# A nanobody against a helical surface of Skp

A tryptophan, set among aliphatic side chains and bordered by glutamates and lysines, marks this helical site on the outer membrane chaperone Skp from the Bacteroidota/Chlorobiota group. The binder is a 114-residue nanobody. All structures and outcomes here are computed predictions, with no affinity measurement behind them.

Target sequence: MFRIFFVFCFLFFFEGYTQKFGYVNSEFILNSMPEYKEALSEIDNLSKAWEKEVSDMYIEIEKKEITLKNEEILLTKDMFEEKRLQLDEEWKEIKNYQQKVFGFEGLYFLKKKELIQPIQDILFESIEKIAKKNRLQIIFDKSSEPVLLYTNPIHDYTDYVLEDLGVTKKNN

Starting nanobody: QVQLQESGGGLVQAGGSLRLSCAASGSISSRGTMGWYRQAPGKQREFVAISLRELTFYAGSVKGRFTISRDNAKNTVYLQMNSLEPEDTAVYYCNVLNIKGEYWGQGTQVTVSA

Here is the predicted structure of the unmutated complex.
């Protein structure tokens, strides 16, 4: 029983002995890619345009609130209630629009994904190419969770990926 | 309610051009998002172009080849498609998102032959 257990442990040890790993800083690579910077600028412009549109809607509805308050003394109960209901529906419409754009999985986030995803795919393909060329079984991302407390620079493949992508290193 | 109708699709040779139109049956505010999406067979619907206020946005695959424009007086949005490639073959959908809701057209087929 002990001899069989030792043989089984020895086989596991053999397989682990040949494993290679490396790491990259994916955020650094992305931020060095001109197309990534362009995408972020487009996303920022789109976000600002939607934010301005929503802001203008709130400004306009606040003016309608003041108008309704000032008109109240001139309205019958029924007329006031009808206008109040209409204004409440307008508030709902503005909040619904804001949520469709900026809410969870809203149009802003879907558009951000659509603009960024092709660039990330190019990055991941380059990382895979470099990993295969260097016989790496695992490559870790320094810029994501979990946090790597120590990494030996000899295992850093960031510059190899930058070279494969034809991207000028941004430390000059 | 706003109804959207696309037109201008068809069969075109690679390298050719088409202009899609999307007419709205109701008044469209100059506010809100107007855009074009497409869906190739067996694929998810994807973003093509968006017009919002004074800004236009394009998917990377069509940037420089496609131009979105809108004519608010005619309640119409256009997509000028130049340098068409077989990969552009899809059903193209017009989309409007404004304070009243989100509206989709029925779609128009674009086929680009090699």
């Amino acid at each position: 029983m002990f001899r069989i257990f030792f043989v089984f442990c020895f086989l596991f040890f053999f397989e682990g002995y040949t494993q290679k790993f490396g790491y990259v800083n994916s955020e650094f690579i992305l931020n060095s890619m001109p197309e990534y910077k362009e995408a972020l600028s487009e996303i920022d412009n789109l976000s600002k345009a939607w934010e301005k549109e929503v802001s203008d809607m709130y400004i306009e509805i606040e003016k309608k609130e003041i108008t309704l308050k000032n008109e109240e003394i001139l309205l019958t109960k029924d007329m006031f209630e009808e206008k109040r209901l209409q204004l409440d529906e307008e508030w709902k419409e503005i909040k619904n629009y804001q949520q469709k754009v900026f809410g969870f999985e809203g149009l802003y986030f879907l558009k951000k994904k659509e603009l960024i995803q092709p660039i990330q795919d190019i990055l991941f393909e380059s990382i895979e190419k470099i990993a295969k060329k260097n016989r790496l079984q695992i490559i870790f991302d320094k810029s994501s969770e979990p946090v790597l407390l120590y990494t030996n620079p000899i295992h850093d493949y960031t510059d190899y990926v930058l070279e494969d992508l034809g991207v000028t290193k941004k430390n000059n | 309610q706003v109804q959207l109708q696309e037109s201008g699709g068809g069969l075109v040779q690679a390298g050719g051009s088409l202009r899609l139109s999307c007419a709205a049956s109701g008044s469209i505010s100059s506010r809100g998002t107007m855009g074009w999406y497409r869906q190739a067979p067996g694929k998810q619907r994807e973003f093509v172009a968006i017009s919002l206020r004074e800004l236009t946005f394009y998917a990377g695959s069509v940037k420089g080849r496609f131009t979105i424009s809108r004519d608010n007086a005619k309640n119409t949005v256009y997509l000028q498609m130049n340098s068409l490639e077989p990969e552009d073959t899809a059903v193209y959908y017009c989309n409007v998102l404004n304070i009243k809701g989100e509206y989709w057209g029925q779609g128009t087929q674009v086929t680009v032959s090699a």

Numbering runs sequentially along each chain and follows no antibody scheme. Each candidate carries substitutions in the nanobody and is compared with the parent, the best design up to that point.

## 1. p.Gly32Asp and p.Ile99Glu

In CDR1, the backbone of Gly32 hydrogen-bonds to target Glu53; in CDR3, Ile99 rests against target Met57, Glu93 and Ile94. The pair is expected to hurt badly, and no reliable binding pose emerges. Both substitutions bring a carboxylate toward a target glutamate, so repulsion is a plausible cause.

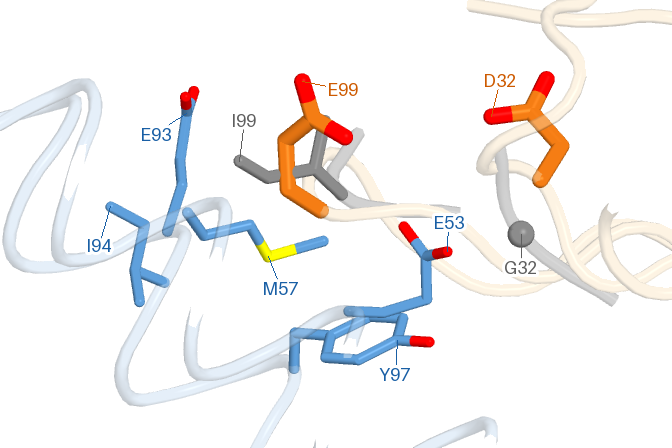
The p.Ile99Glu and p.Gly32Asp sites, with old side chains gray, new ones orange, and target Glu53, Met57, Glu93, Ile94 and Tyr97 blue. Throughout, dashed lines are the polar contacts of just the one model drawn; the description keeps to bonds found in a majority of the models.

## 2. p.Arg31Tyr and p.Phe57His

Arg31 in CDR1 forms a salt bridge with target Glu60, while Phe57 in CDR2 lies against target Glu42, Asn45 and Leu46. This candidate is predicted to be strongly deleterious. Its placement is uncertain, but tyrosine cannot replace arginine's charge, which may account for part of the loss.

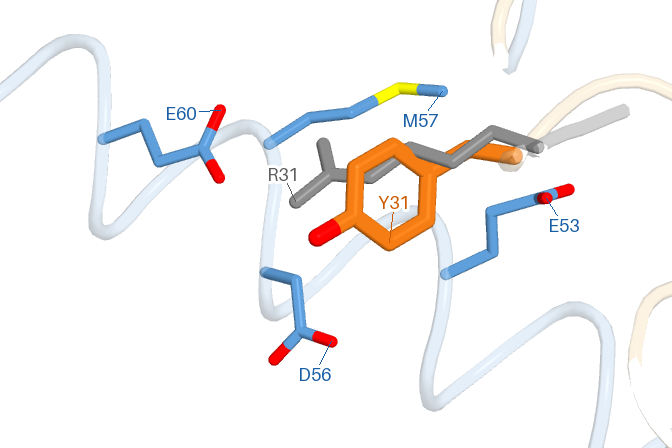
The p.Arg31Tyr variant laid onto the parent's pose, beside target Glu53, Asp56, Met57 and Glu60.

## 3. p.Arg53His and p.Lys100Arg

Arg53 in CDR2 leans on target Lys52 and pairs with target Asp56. Lys100 in CDR3 pairs with target Glu93. Changing both is expected to hurt greatly, leaving no dependable pose. Arginine preserves the charge at position 100, so suspicion falls more on the short, mostly neutral histidine.

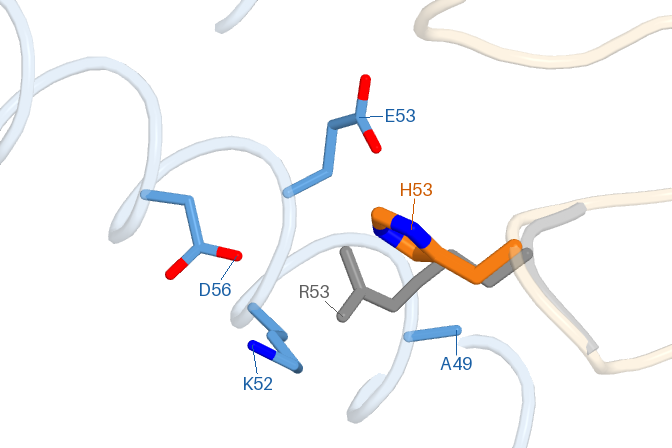
The p.Arg53His site with target Ala49, Lys52, Glu53 and Asp56.

## 4. p.Tyr58Met and p.Leu97Ile

Tyr58 in CDR2 only grazes target Glu42 and Leu115, whereas Leu97 in CDR3 sits against target Tyr97 and Leu107. The combination is predicted to be beneficial and becomes the parent. Met58 brushes target Glu42, and Ile97 keeps the contact with target Leu107. Binder Thr33 trades its hydrogen bond to target Trp50 for packing against it. These small shifts do not explain the gain.

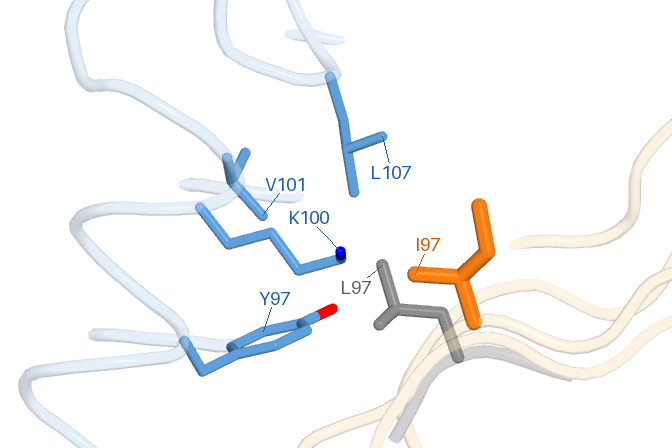
The p.Leu97Ile site with target Tyr97, Lys100, Val101 and Leu107.

## 5. p.Asn98His and p.Ile99Asn

Within CDR3, Asn98 makes glancing contact with target Tyr97, and Ile99 meets target Glu93 and Ile94. A strongly deleterious effect is predicted, with no convincing arrangement of the complex. A small polar amide may be a poor substitute for isoleucine's hydrocarbon surface, although the histidine could also be responsible.

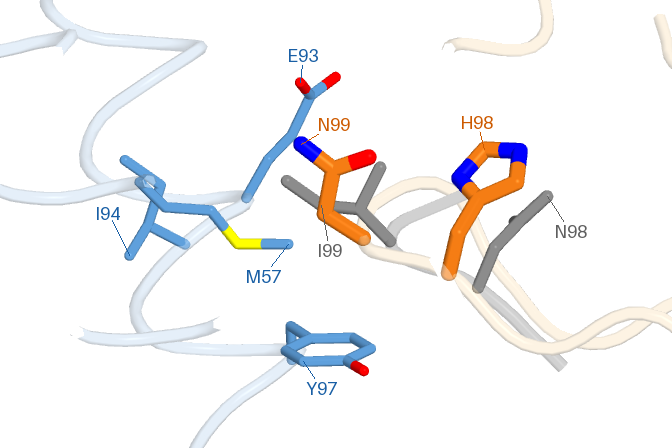
The p.Ile99Asn and p.Asn98His sites with target Met57, Glu93, Ile94 and Tyr97.

## 6. p.Arg53Thr and p.Ile99Ala

In this parent, Arg53 lies along target Ala49 and Lys52 and bridges to target Asp56; Ile99 still touches target Glu93 and Ile94. Shortening both is expected to hurt severely. The model finds no trustworthy pose, perhaps because a salt bridge and nonpolar packing disappear together.

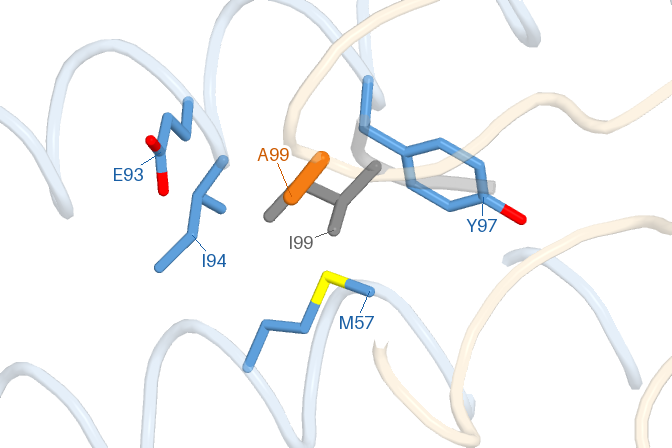
The p.Ile99Ala site with target Met57, Glu93, Ile94 and Tyr97.

## 7. p.Phe57Ala and p.Ile99Pro

The ring of Phe57 covers target Glu42, Asn45 and Leu46, and Ile99 adjoins target Glu93 and Ile94. These substitutions are expected to help, and both are carried forward. Ala57 only skims target Glu42, Pro99 settles against target Met57 and Tyr97, and binder Leu52 now reaches target Leu46. Proline may stiffen CDR3 in a useful shape, and removing the phenyl ring may let CDR2 sit closer. Neither effect is isolated.

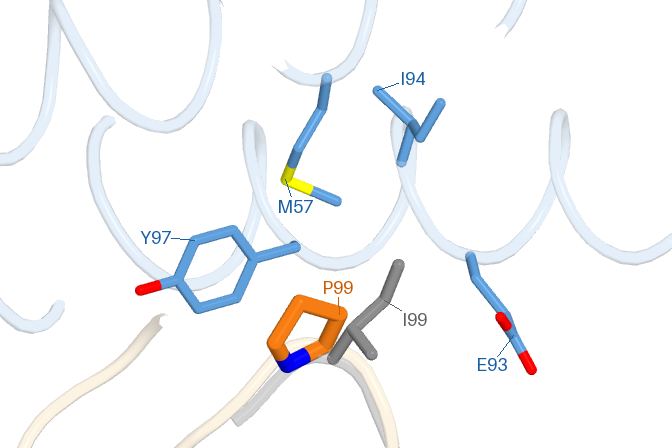
The p.Ile99Pro site with target Met57, Glu93, Ile94 and Tyr97.

## 8. p.Leu52Val and p.Pro99Arg

Leu52 in CDR2 occupies the nonpolar patch of target Leu46, Ala49 and Trp50, while Pro99 contacts target Met57 and Tyr97. The result is predicted to be neutral, so the parent stays. Val52 keeps target Ala49 and Trp50, and binder Thr33 gains contacts with target Tyr97 and Leu107. Arg99 lies on target Tyr97 and forms salt bridges with target Glu90 and Glu93, but also approaches target Lys64. That repulsion, or the loss of proline's rigidity, may offset the new bridges.

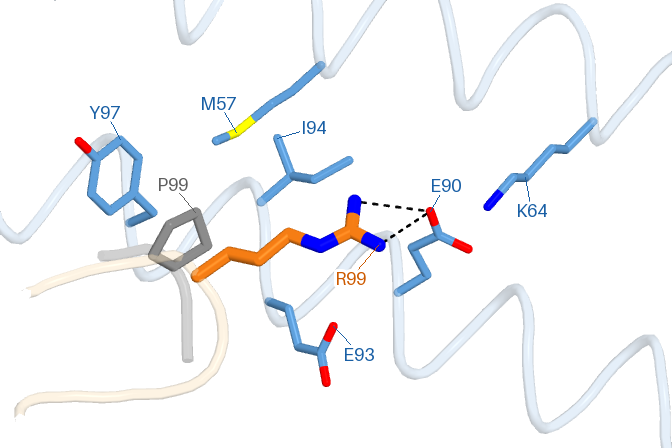
The p.Pro99Arg site with target Met57, Lys64, Glu90, Glu93, Ile94 and Tyr97.

## 9. p.Gly32Trp and p.Pro99Tyr

Aromatic residues replace Gly32, whose backbone binds target Glu53, and Pro99, which lies on target Met57 and Tyr97. The prediction is strongly deleterious, and the binder has no well-defined position. Crowding is a reasonable guess, especially where glycine lets the backbone approach the helix.

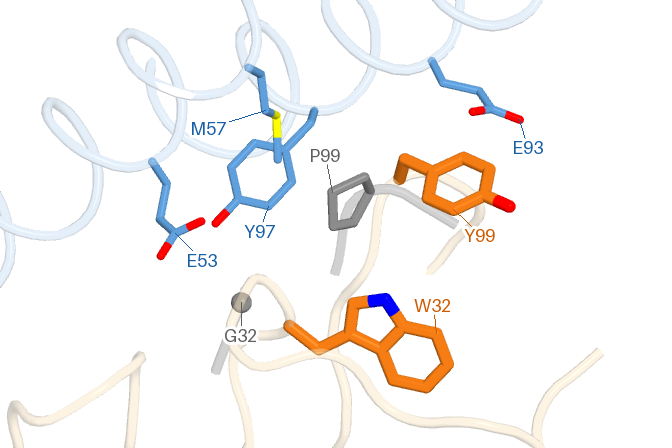
The p.Pro99Tyr and p.Gly32Trp sites with target Glu53, Met57, Glu93 and Tyr97.

## 10. p.Gly32Thr and p.Arg53Ser

Both positions meet target Glu53 in this parent: Gly32 through its backbone, and Arg53 by packing that extends to target Ala49. The two hydroxyl residues are expected to hurt substantially, with no credible pose. Even threonine may be too large at position 32, and serine lacks arginine's reach and charge.

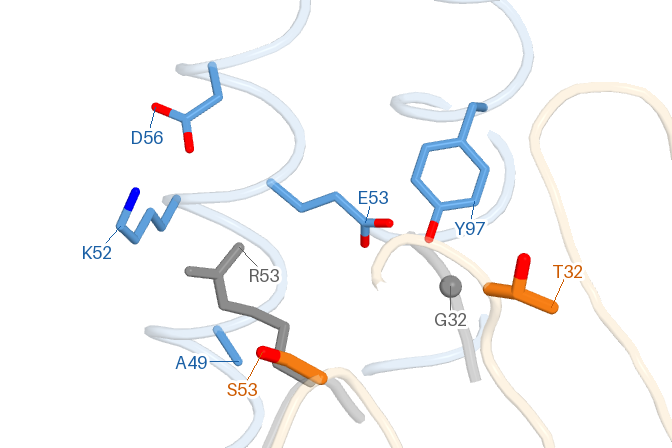
The p.Arg53Ser and p.Gly32Thr sites with target Ala49, Lys52, Glu53, Asp56 and Tyr97.

## 11. p.Ile50Trp and p.Leu52Glu

In CDR2, Ile50 touches target Lys111, and Leu52 covers target Leu46, Ala49 and Trp50. This pair is predicted to be highly deleterious. The new tryptophan contacts target Leu46 and Lys111, but Glu52 loses the nonpolar contacts and sits near the like charge of target Glu53. Binder Arg31 loses its salt bridge and Gly32 its hydrogen bond. The misplaced charge, possibly with the added bulk, seems to disturb the neighboring loop too.

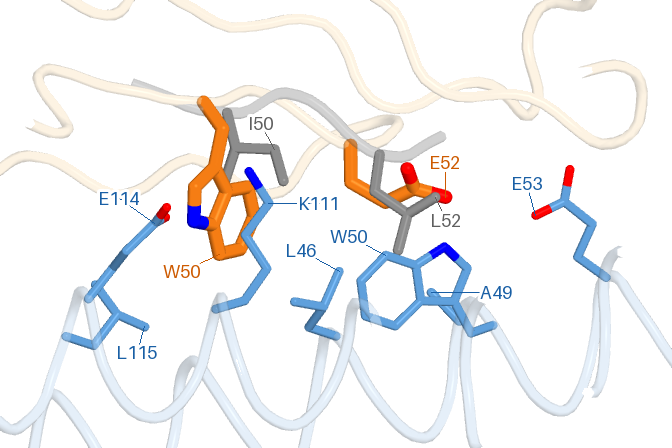
The p.Leu52Glu and p.Ile50Trp sites with target Leu46, Ala49, Trp50, Glu53, Lys111, Glu114 and Leu115.

## 12. p.Arg31Gln and p.Gly32Arg

Arg31 stretches across target Glu53 and Met57 to pair with target Glu60, next to the Gly32 hydrogen bond to target Glu53. Moving the arginine one position along is expected to hurt considerably. Gln31 makes no lasting contact, Arg32 only grazes target Glu53, and binder Ile97 and Glu102 both lose target Lys100. The loop's net charge is unchanged, which suggests that the placement of the charge, the glycine, or both matter.

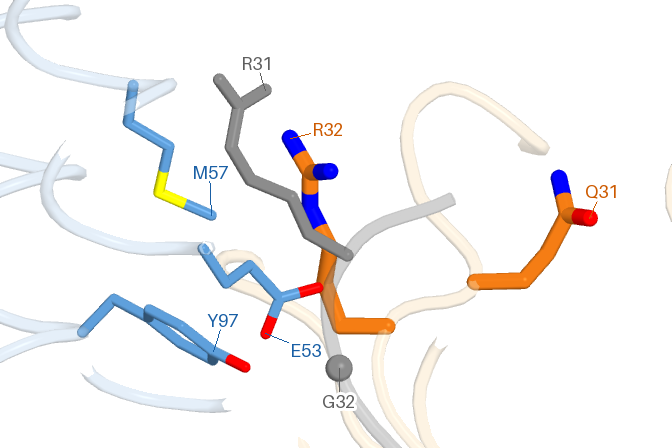
The p.Arg31Gln and p.Gly32Arg sites, with the parent laid onto the new pose beside target Glu53, Met57 and Tyr97.

## 13. p.Leu55Phe and p.Asn98Ala

Leu55 in CDR2 rests on target Asn45, and Asn98 lightly touches target Tyr97. The predicted effect is neutral, and neither substitution is kept. The nanobody adopts another pose, with Phe55 against target Lys48, Glu51, Lys52 and Ser55, and Ala98 brushing target Gln99. The tie therefore says little about how either residue suits the original site.

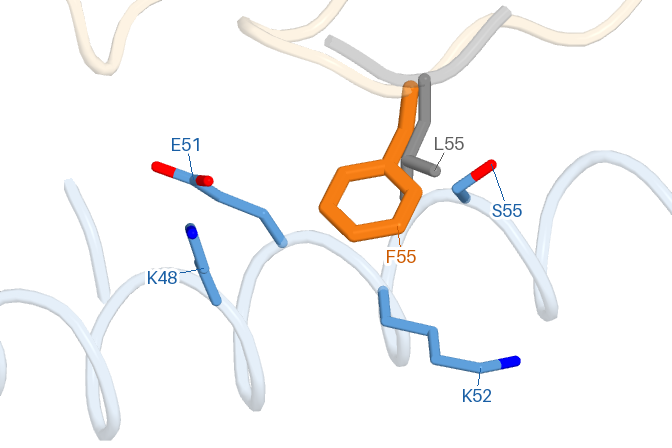
The p.Leu55Phe site, with the parent laid onto the new pose beside target Lys48, Glu51, Lys52 and Ser55.

## 14. p.Leu52Val and p.Leu55Ala

Two CDR2 leucines shrink: Leu52, on target Leu46, Ala49 and Trp50, and Leu55, on target Asn45. The change is expected to help, and this candidate becomes the parent. Val52 preserves its predecessor's contacts, while Ala55 and binder Ile50 both gain target Leu46. Binder Thr33 hydrogen-bonds to target Tyr97 and meets target Leu107, as it did with valine in candidate 8. Smaller side chains probably allow a closer fit, though neither substitution is tested alone.

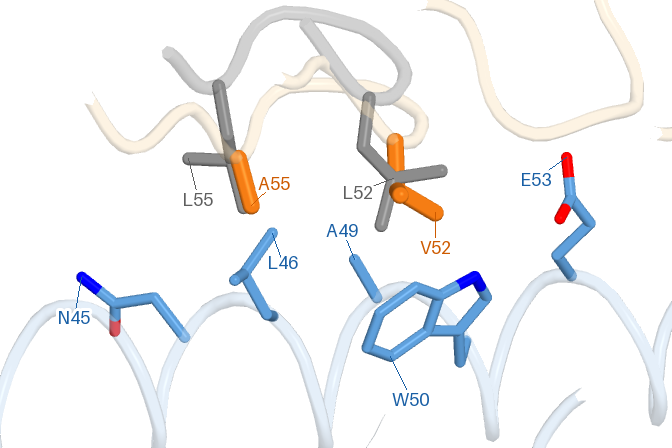
The p.Leu52Val and p.Leu55Ala sites with target Asn45, Leu46, Ala49, Trp50 and Glu53.

## 15. p.Arg31Gln and p.Ile50Val

Arg31 contacts target Met57 and pairs with target Glu60; Ile50 lies against target Leu46, Trp50 and Lys111. These substitutions are predicted to be deleterious, and the parent is retained. The pose changes, placing Gln31 on target Phe109 and Val50 on target Tyr58. Losing a salt bridge while trimming a central side chain may leave the original arrangement too weakly anchored.

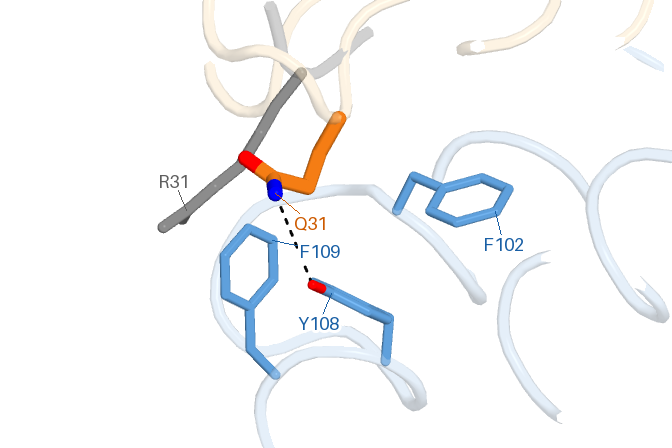
The p.Arg31Gln site, with the parent laid onto the new pose beside target Phe102, Tyr108 and Phe109.

## The resulting design and the site's preferences

Candidate 14 is the best overall, combining p.Leu52Val, p.Leu55Ala, p.Phe57Ala, p.Tyr58Met, p.Leu97Ile and p.Ile99Pro. Its interface is modelled with confidence, and it is predicted to bind far better than the starting nanobody.

Final nanobody: QVQLQESGGGLVQAGGSLRLSCAASGSISSRGTMGWYRQAPGKQREFVAISVREATAMAGSVKGRFTISRDNAKNTVYLQMNSLEPEDTAVYYCNVINPKGEYWGQGTQVTVSA

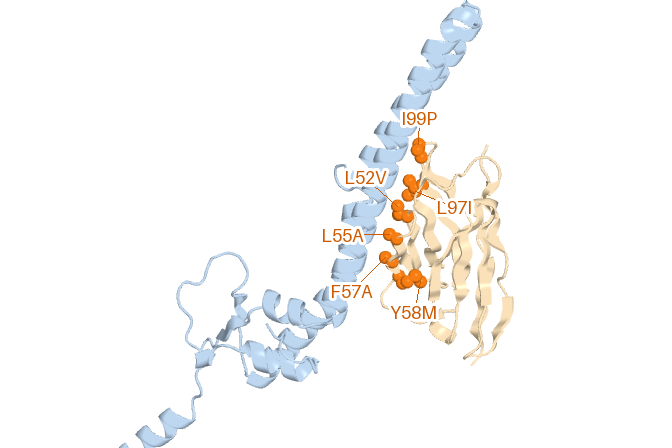
The whole final complex, with the target pale blue, the binder pale orange, and side chains that differ from the start as orange spheres.

The predictions favor compact nonpolar side chains at the center. Binder Ile50 and Val52 cover target Leu46 and Trp50, with alanines at 55 and 57 alongside. Binder Ile97 and Pro99 flank target Tyr97, and Thr33 hydrogen-bonds to both target aromatics.

Around this center, they favor complementary charges. Binder Arg31, Arg53, Lys63 and Lys100 pair with target Glu60, Asp56, Glu42 and Glu93, respectively, and binder Glu102 pairs with target Lys100. Framework Tyr37 and Phe47 hold target Lys111 through a hydrogen bond and packing.

They argue against replacing binder Arg31 or Arg53, adding any of the tested side chains at Gly32, or placing acids at binder positions 52 and 99, near target glutamates. Because every candidate changes two residues, these preferences are inferences from paired substitutions.